Side-chain replacements in a minibinder against a DUF4488 protein

The starting design is an 85-residue helical minibinder that rests its first and third helices against a DUF4488 domain-containing protein from Chitinophagaceae.

Target sequence: MKSLITITIFCLFATIATAQKLTPNNLKVLEGAWVGTLTYLDYVSGKPFTMPANTTYQQSANNPNIYLRSIGYSTEPHANQKDSMIISCDGTMLDDYKIISKKQLANGILEIVSEKKGIDGNDNKPALMRRIFTITNNTFTNKKEVLFDGSDKWLLRHTYSFTKQ

Starting binder sequence: SDEVMREYFRLVDELVEAYNEYDENDEEAKEILYEKLKEMKKLVKENVLPVEDALPLRQKLKQIKEKASESEKIVKVVDEALSYL

Helix 1 runs from the target's Ile119 loop to its Tyr43–Val44 loop. Helix 3 crosses the strands bearing target Tyr40 and Phe49, with salt bridges to target Lys144 and Glu76. All structures and binding effects here come from evaluating computer models, not from measurement. Each candidate is made from, and compared with, the best design so far, called the template. Replacements are always in the binder.

1. Phe9His, Glu52Gly and Asp53Glu together are predicted to weaken binding. In the template, Phe9 lies against target Asp120 and Gly121, while Glu52 pairs with target Lys144. Glycine removes that charge and may loosen helix 3, but the candidate cannot be placed reliably, so the cause is uncertain.

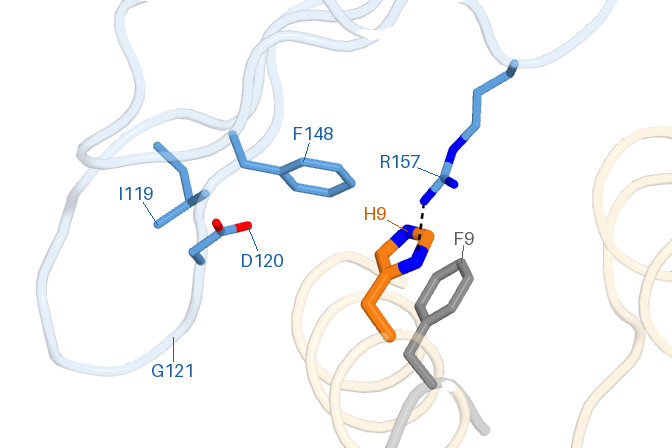
Phe9His near target Asp120 and Gly121, with the old side chain gray, the new one orange and target residues blue. Dashes in these pictures mark polar contacts in a single prediction; the discussion ignores those that don't recur across predictions.

2. With Phe9Gln and Gln59Glu, predicted affinity decreases. Again the model finds no trustworthy placement. Gln59 normally touches target Phe49, near Asp42, where an added negative charge could be unwelcome, though the loss of the Phe9 ring is not tested separately.

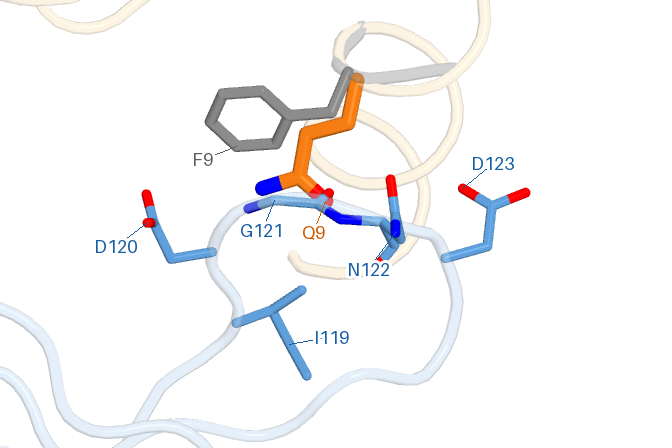
Phe9Gln beside target residues Ile119 to Asp123, with the candidate laid onto the earlier pose.

3. The candidate carrying Gln59His and Lys60Leu comes out far ahead in the prediction. His59 keeps the contact with target Phe49 and adds a hydrogen bond to Asp42. Leu60 rests on target Tyr43, as the lysine did, but no longer reaches Val44. A hydrogen-bonding ring and an uncharged aliphatic side chain plausibly suit this aromatic patch, although their contributions cannot be separated. This becomes the template.

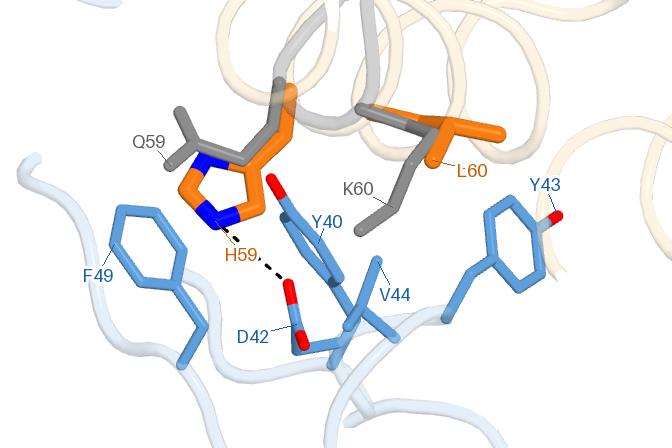
Gln59His and Lys60Leu with target Tyr40, Asp42, Tyr43, Val44 and Phe49.

4. Arg6Pro with Lys62Leu is predicted to be very harmful. Arg6 gives up its hydrogen bond to target Asn124, and Leu62 cannot keep the salt bridge to target Glu76. The binder shifts, bringing Pro6 against target Ala127, Met129 and Val146 and taking Phe9 off its loop. Proline lacks the backbone NH a helix needs, so it may distort helix 1.

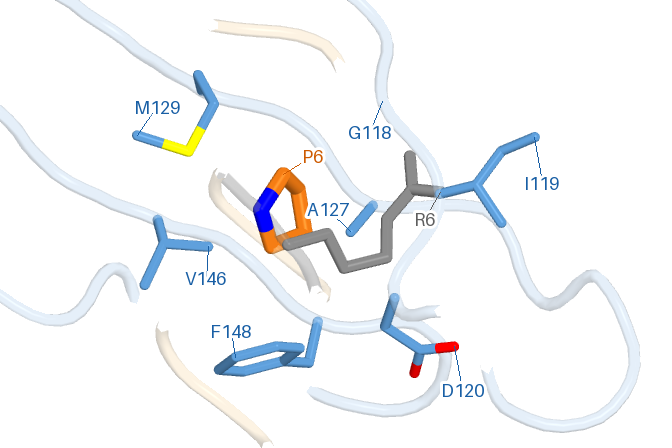
Arg6Pro near target Ile119, Ala127, Met129 and Val146, with the old binder laid onto the new pose.

5. Predicted affinity is lower with Asp2Glu and Lys62Glu. The longer acid at position 2 still touches target Ile119. Glu62 loses the pairing with target Glu76 and puts a like charge nearby, a possible cost that this pair does not isolate.

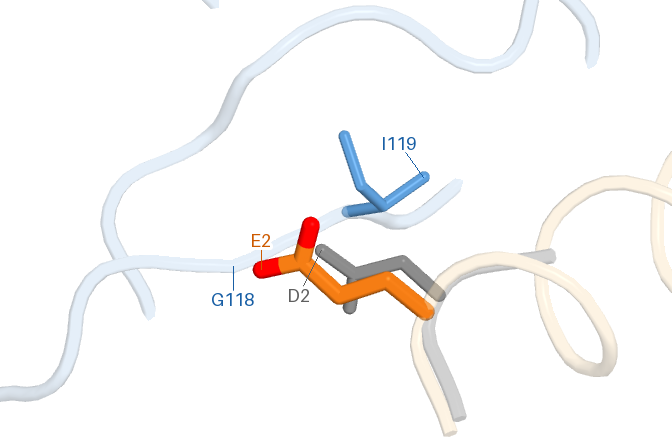
Asp2Glu beside target Gly118 and Ile119.

6. Tyr8Phe and Glu52Asp leave predicted affinity about the same. Without the hydroxyl, position 8 loses its hydrogen bond to target Tyr43. The shorter Asp52 gives up salt bridges to target Arg131 and Lys144, but stays against His158 and hydrogen-bonds to Tyr160. Either the lost bonds matter little or the new one compensates.

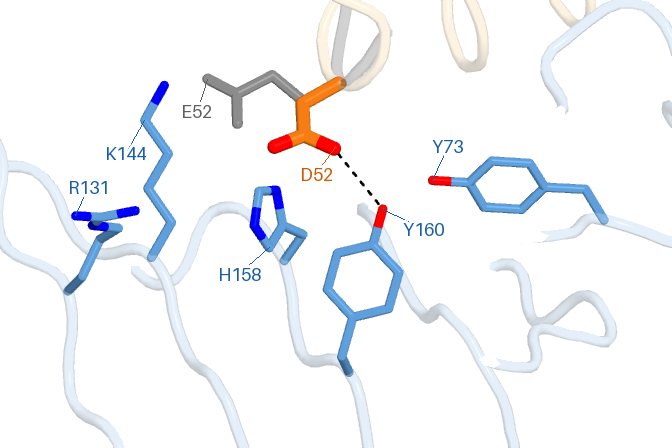
Glu52Asp among target Arg131, Lys144, His158 and Tyr160.

7. Arg10Phe plus Asp13Glu is predicted to be harmless. Arg10 only grazes target Asn122, and the phenylalanine finds no lasting partner. Glu13 loses the hydrogen bond that Asp13 makes to the same asparagine, suggesting that this edge contributes little.

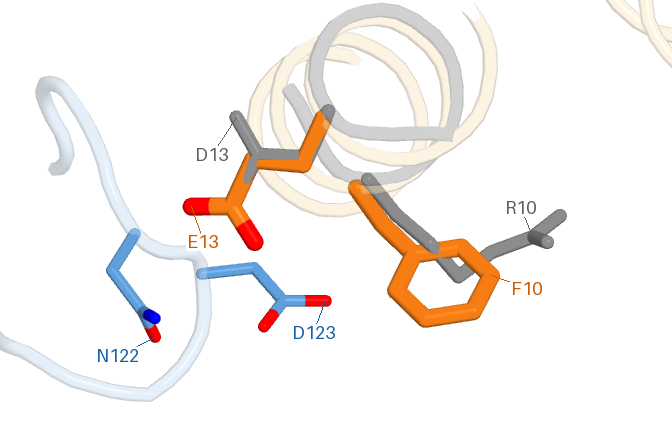
Asp13Glu and Arg10Phe near target Asn122 and Asp123.

8. Combining Tyr8Leu and Phe9Asp makes no real difference to predicted binding. Leu8 leaves target Tyr43, while Asp9 trades packing on the target's Asp120–Asn122 loop for a salt bridge to Arg157. Position 9 can apparently do without a hydrophobic side chain, at least when it finds another partner.

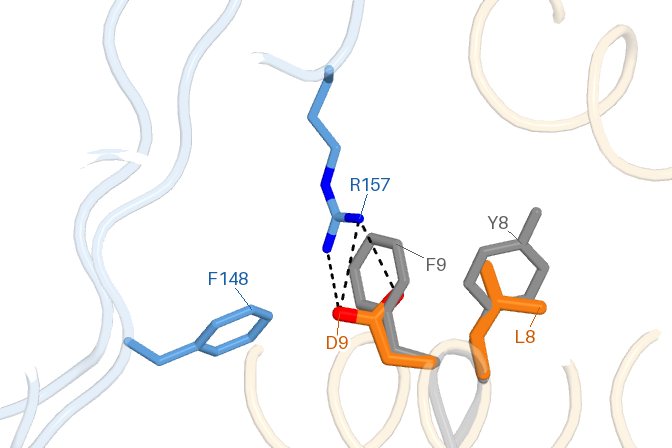
Phe9Asp and Tyr8Leu with target Phe148 and Arg157, the old binder laid onto the new pose.

9. Pro56Ala and Val75Lys are predicted to strengthen binding. Alanine sits against target Tyr40 and Tyr43 just as proline does, and position 75, on helix 4, has no regular target contact in either form. Glu52 exchanges its salt bridges for packing on target Leu38 and a hydrogen bond to Tyr160. Alanine may let helix 3 settle more comfortably, though Lys75 could act indirectly. Both pass into the template.

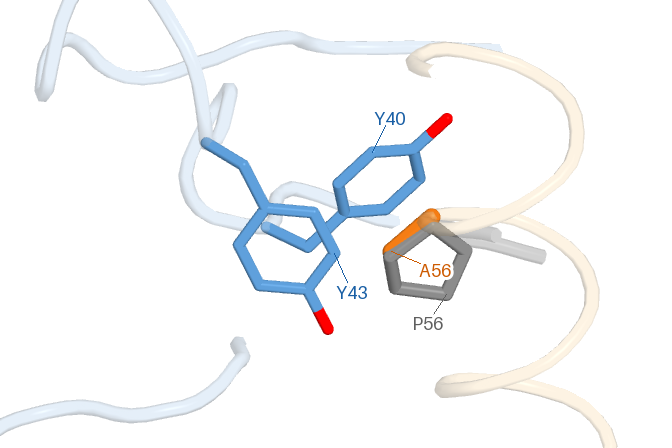
Pro56Ala against target Tyr40 and Tyr43.

10. Predicted affinity holds roughly steady with Met5Tyr and Phe9Tyr. Tyr5, like the methionine, only brushes target Ile119. Tyr9 keeps most of the phenylalanine's contacts, including target Asp120, Gly121 and Arg157, so the extra hydroxyl seems to add little.

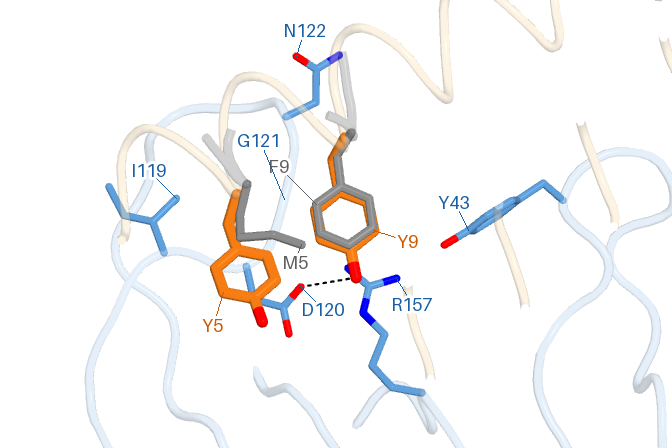
Phe9Tyr and Met5Tyr near target Ile119, Asp120, Gly121 and Arg157.

11. The Arg10Tyr and Val16Met candidate falls behind in the prediction. Tyr10 makes no lasting contact, and Met16 leans on target Tyr43 as valine does. Elsewhere, Phe9 leaves target Arg157 and Arg58 loses a hydrogen bond to target His78. Since an aromatic at position 10 was tolerated earlier, the longer methionine is a suspect, but the local contacts do not explain the decline.

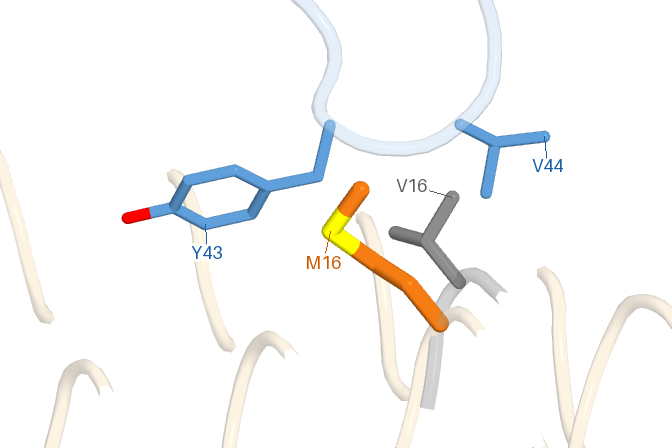
Val16Met beside target Tyr43 and Val44.

12. Phe9Tyr paired with Lys62Glu is neutral in the prediction. Tyr9 now hydrogen-bonds to target Arg157, while the binder's salt bridges from positions 58 and 62 to target Glu76 both disappear. The new bond may offset them, or they may be worth little. Either way, Glu62 does not always lower predicted affinity.

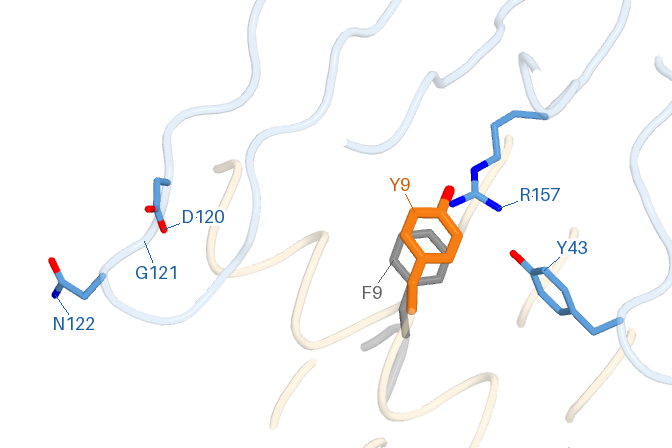
Phe9Tyr near target Arg157 and the Asp120–Asn122 loop.

13. With Phe9Leu, Ser71Asp and Val77Ile, predicted affinity increases. Leu9 leaves the target's Asp120–Asn122 loop and Arg157 for Phe148, a natural hydrophobic partner. Binder Asp2 gains contacts with target Gly118 and Pro126 and a hydrogen bond to the Ala127 backbone. Positions 71 and 77 stay clear of the target, though they might affect the binder's fold. The template takes all three replacements.

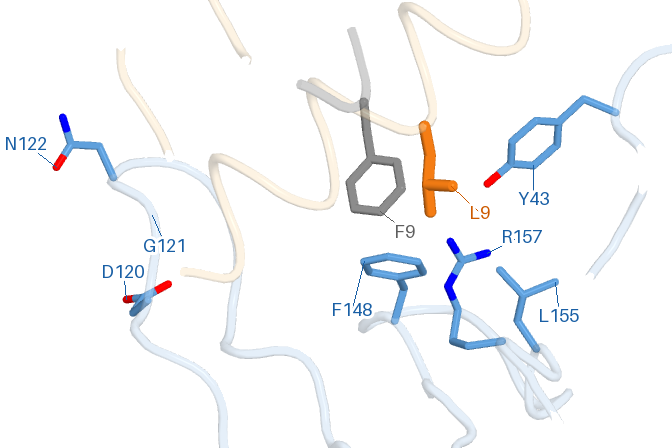
Phe9Leu among target Asp120, Gly121, Asn122, Phe148 and Arg157.

14. Asp2Ile and Glu3Trp neither raise nor lower predicted affinity appreciably. Ile2 cannot accept the hydrogen bonds that aspartate takes from the backbone of target Ile119 and Ala127, but it reaches Met129. Trp3 adds a contact with target Asp120. New packing seems to balance the lost polar bonds.

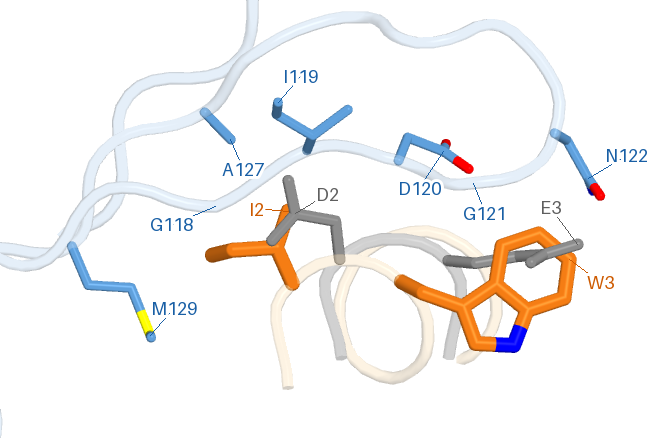
Asp2Ile and Glu3Trp near target Gly118, Asp120, Ala127 and Met129.

15. Leu9Phe, Asn20Asp and Ile32Glu come out about level with the template in the prediction. Phe9 returns to the target's Asp120–Asn122 loop and Arg157, and Asp2 loses its recent contacts. Asp20 skims target Val44, and Glu32 has no steady partner. This near tie cautions against crediting leucine alone for the gain in candidate 13.

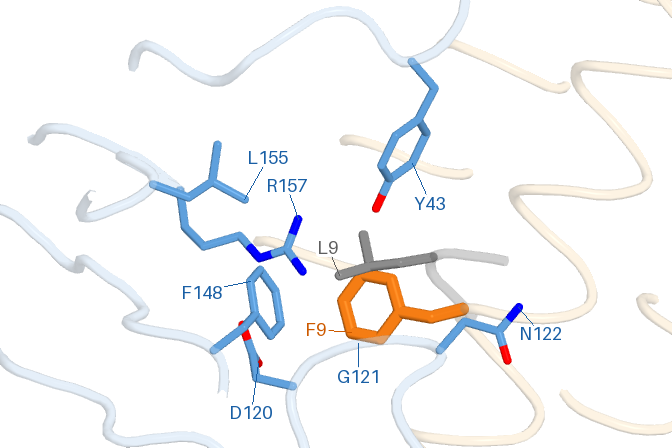
Leu9Phe with target Asp120, Gly121, Asn122, Phe148 and Arg157.

16. Predicted affinity is much lower with Val51Trp, Glu52Thr and Leu57Tyr. Trp51 hydrogen-bonds to target Tyr73 but leaves Ala79. Thr52 bonds to target His158 instead of Tyr160 and no longer reaches Leu38, while Tyr57 presses against target Tyr43. Helix 1 also loses hydrogen bonds to target Ala127 and Tyr43. The added bulk may disturb how both helices sit, but no single replacement can be blamed.

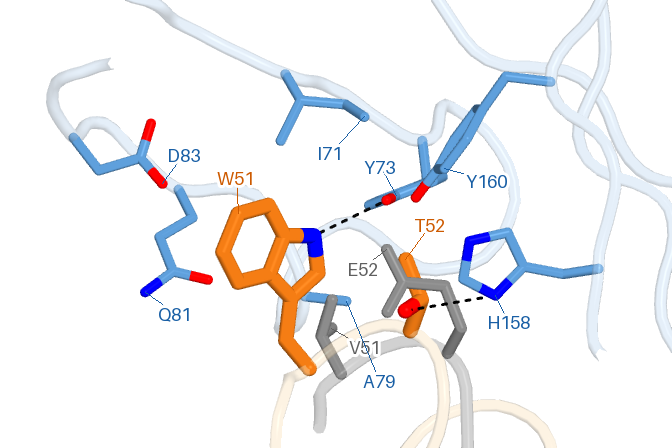
Val51Trp and Glu52Thr among target Tyr73, Ala79, Gln81, His158 and Tyr160.

The best design overall is candidate 13, with a confidently modelled interface and predicted affinity far above that of the start. It carries Phe9Leu, Pro56Ala, Gln59His, Lys60Leu, Ser71Asp, Val75Lys and Val77Ile.

Final binder sequence: SDEVMREYLRLVDELVEAYNEYDENDEEAKEILYEKLKEMKKLVKENVLPVEDALALRHLLKQIKEKASEDEKIKKIVDEALSYL

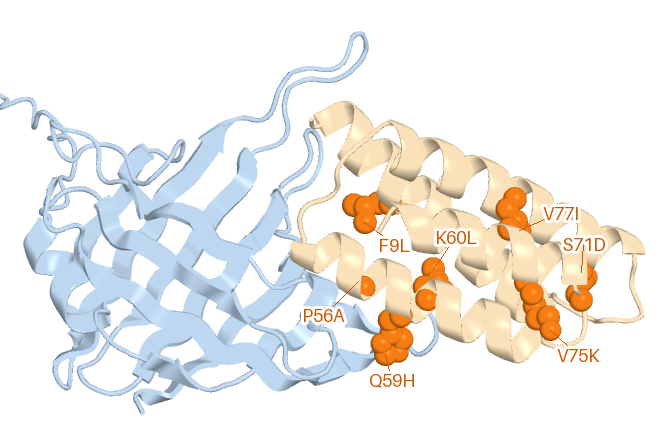
The final complex, with the target pale blue, the binder pale orange and side chains that differ from the start as orange spheres.

The predictions favor a close fit to the target's Tyr40, Asp42, Tyr43 and Phe49. On the binder, that means a small, helix-friendly alanine at 56, a hydrogen-bonding histidine at 59 and an aliphatic leucine at 60, with compact valines at 12 and 16 also meeting target Tyr43. Further along helix 3, the favored design keeps Val51 against target Ala79, Leu55 against target Met51 and Tyr73, and an acid at 52 that can reach target Tyr160.

Near the start of helix 1 the predictions are more permissive. Binder position 9 accommodates leucine, phenylalanine, tyrosine or aspartate, and position 2 can rely on hydrogen bonds or packing. Several salt bridges can be lost without a net predicted cost. The models argue against proline at 6, combined bulky aromatics at 51 and 57, glycine or threonine at 52, and glutamate at 59, though each warning comes from replacements made together with others.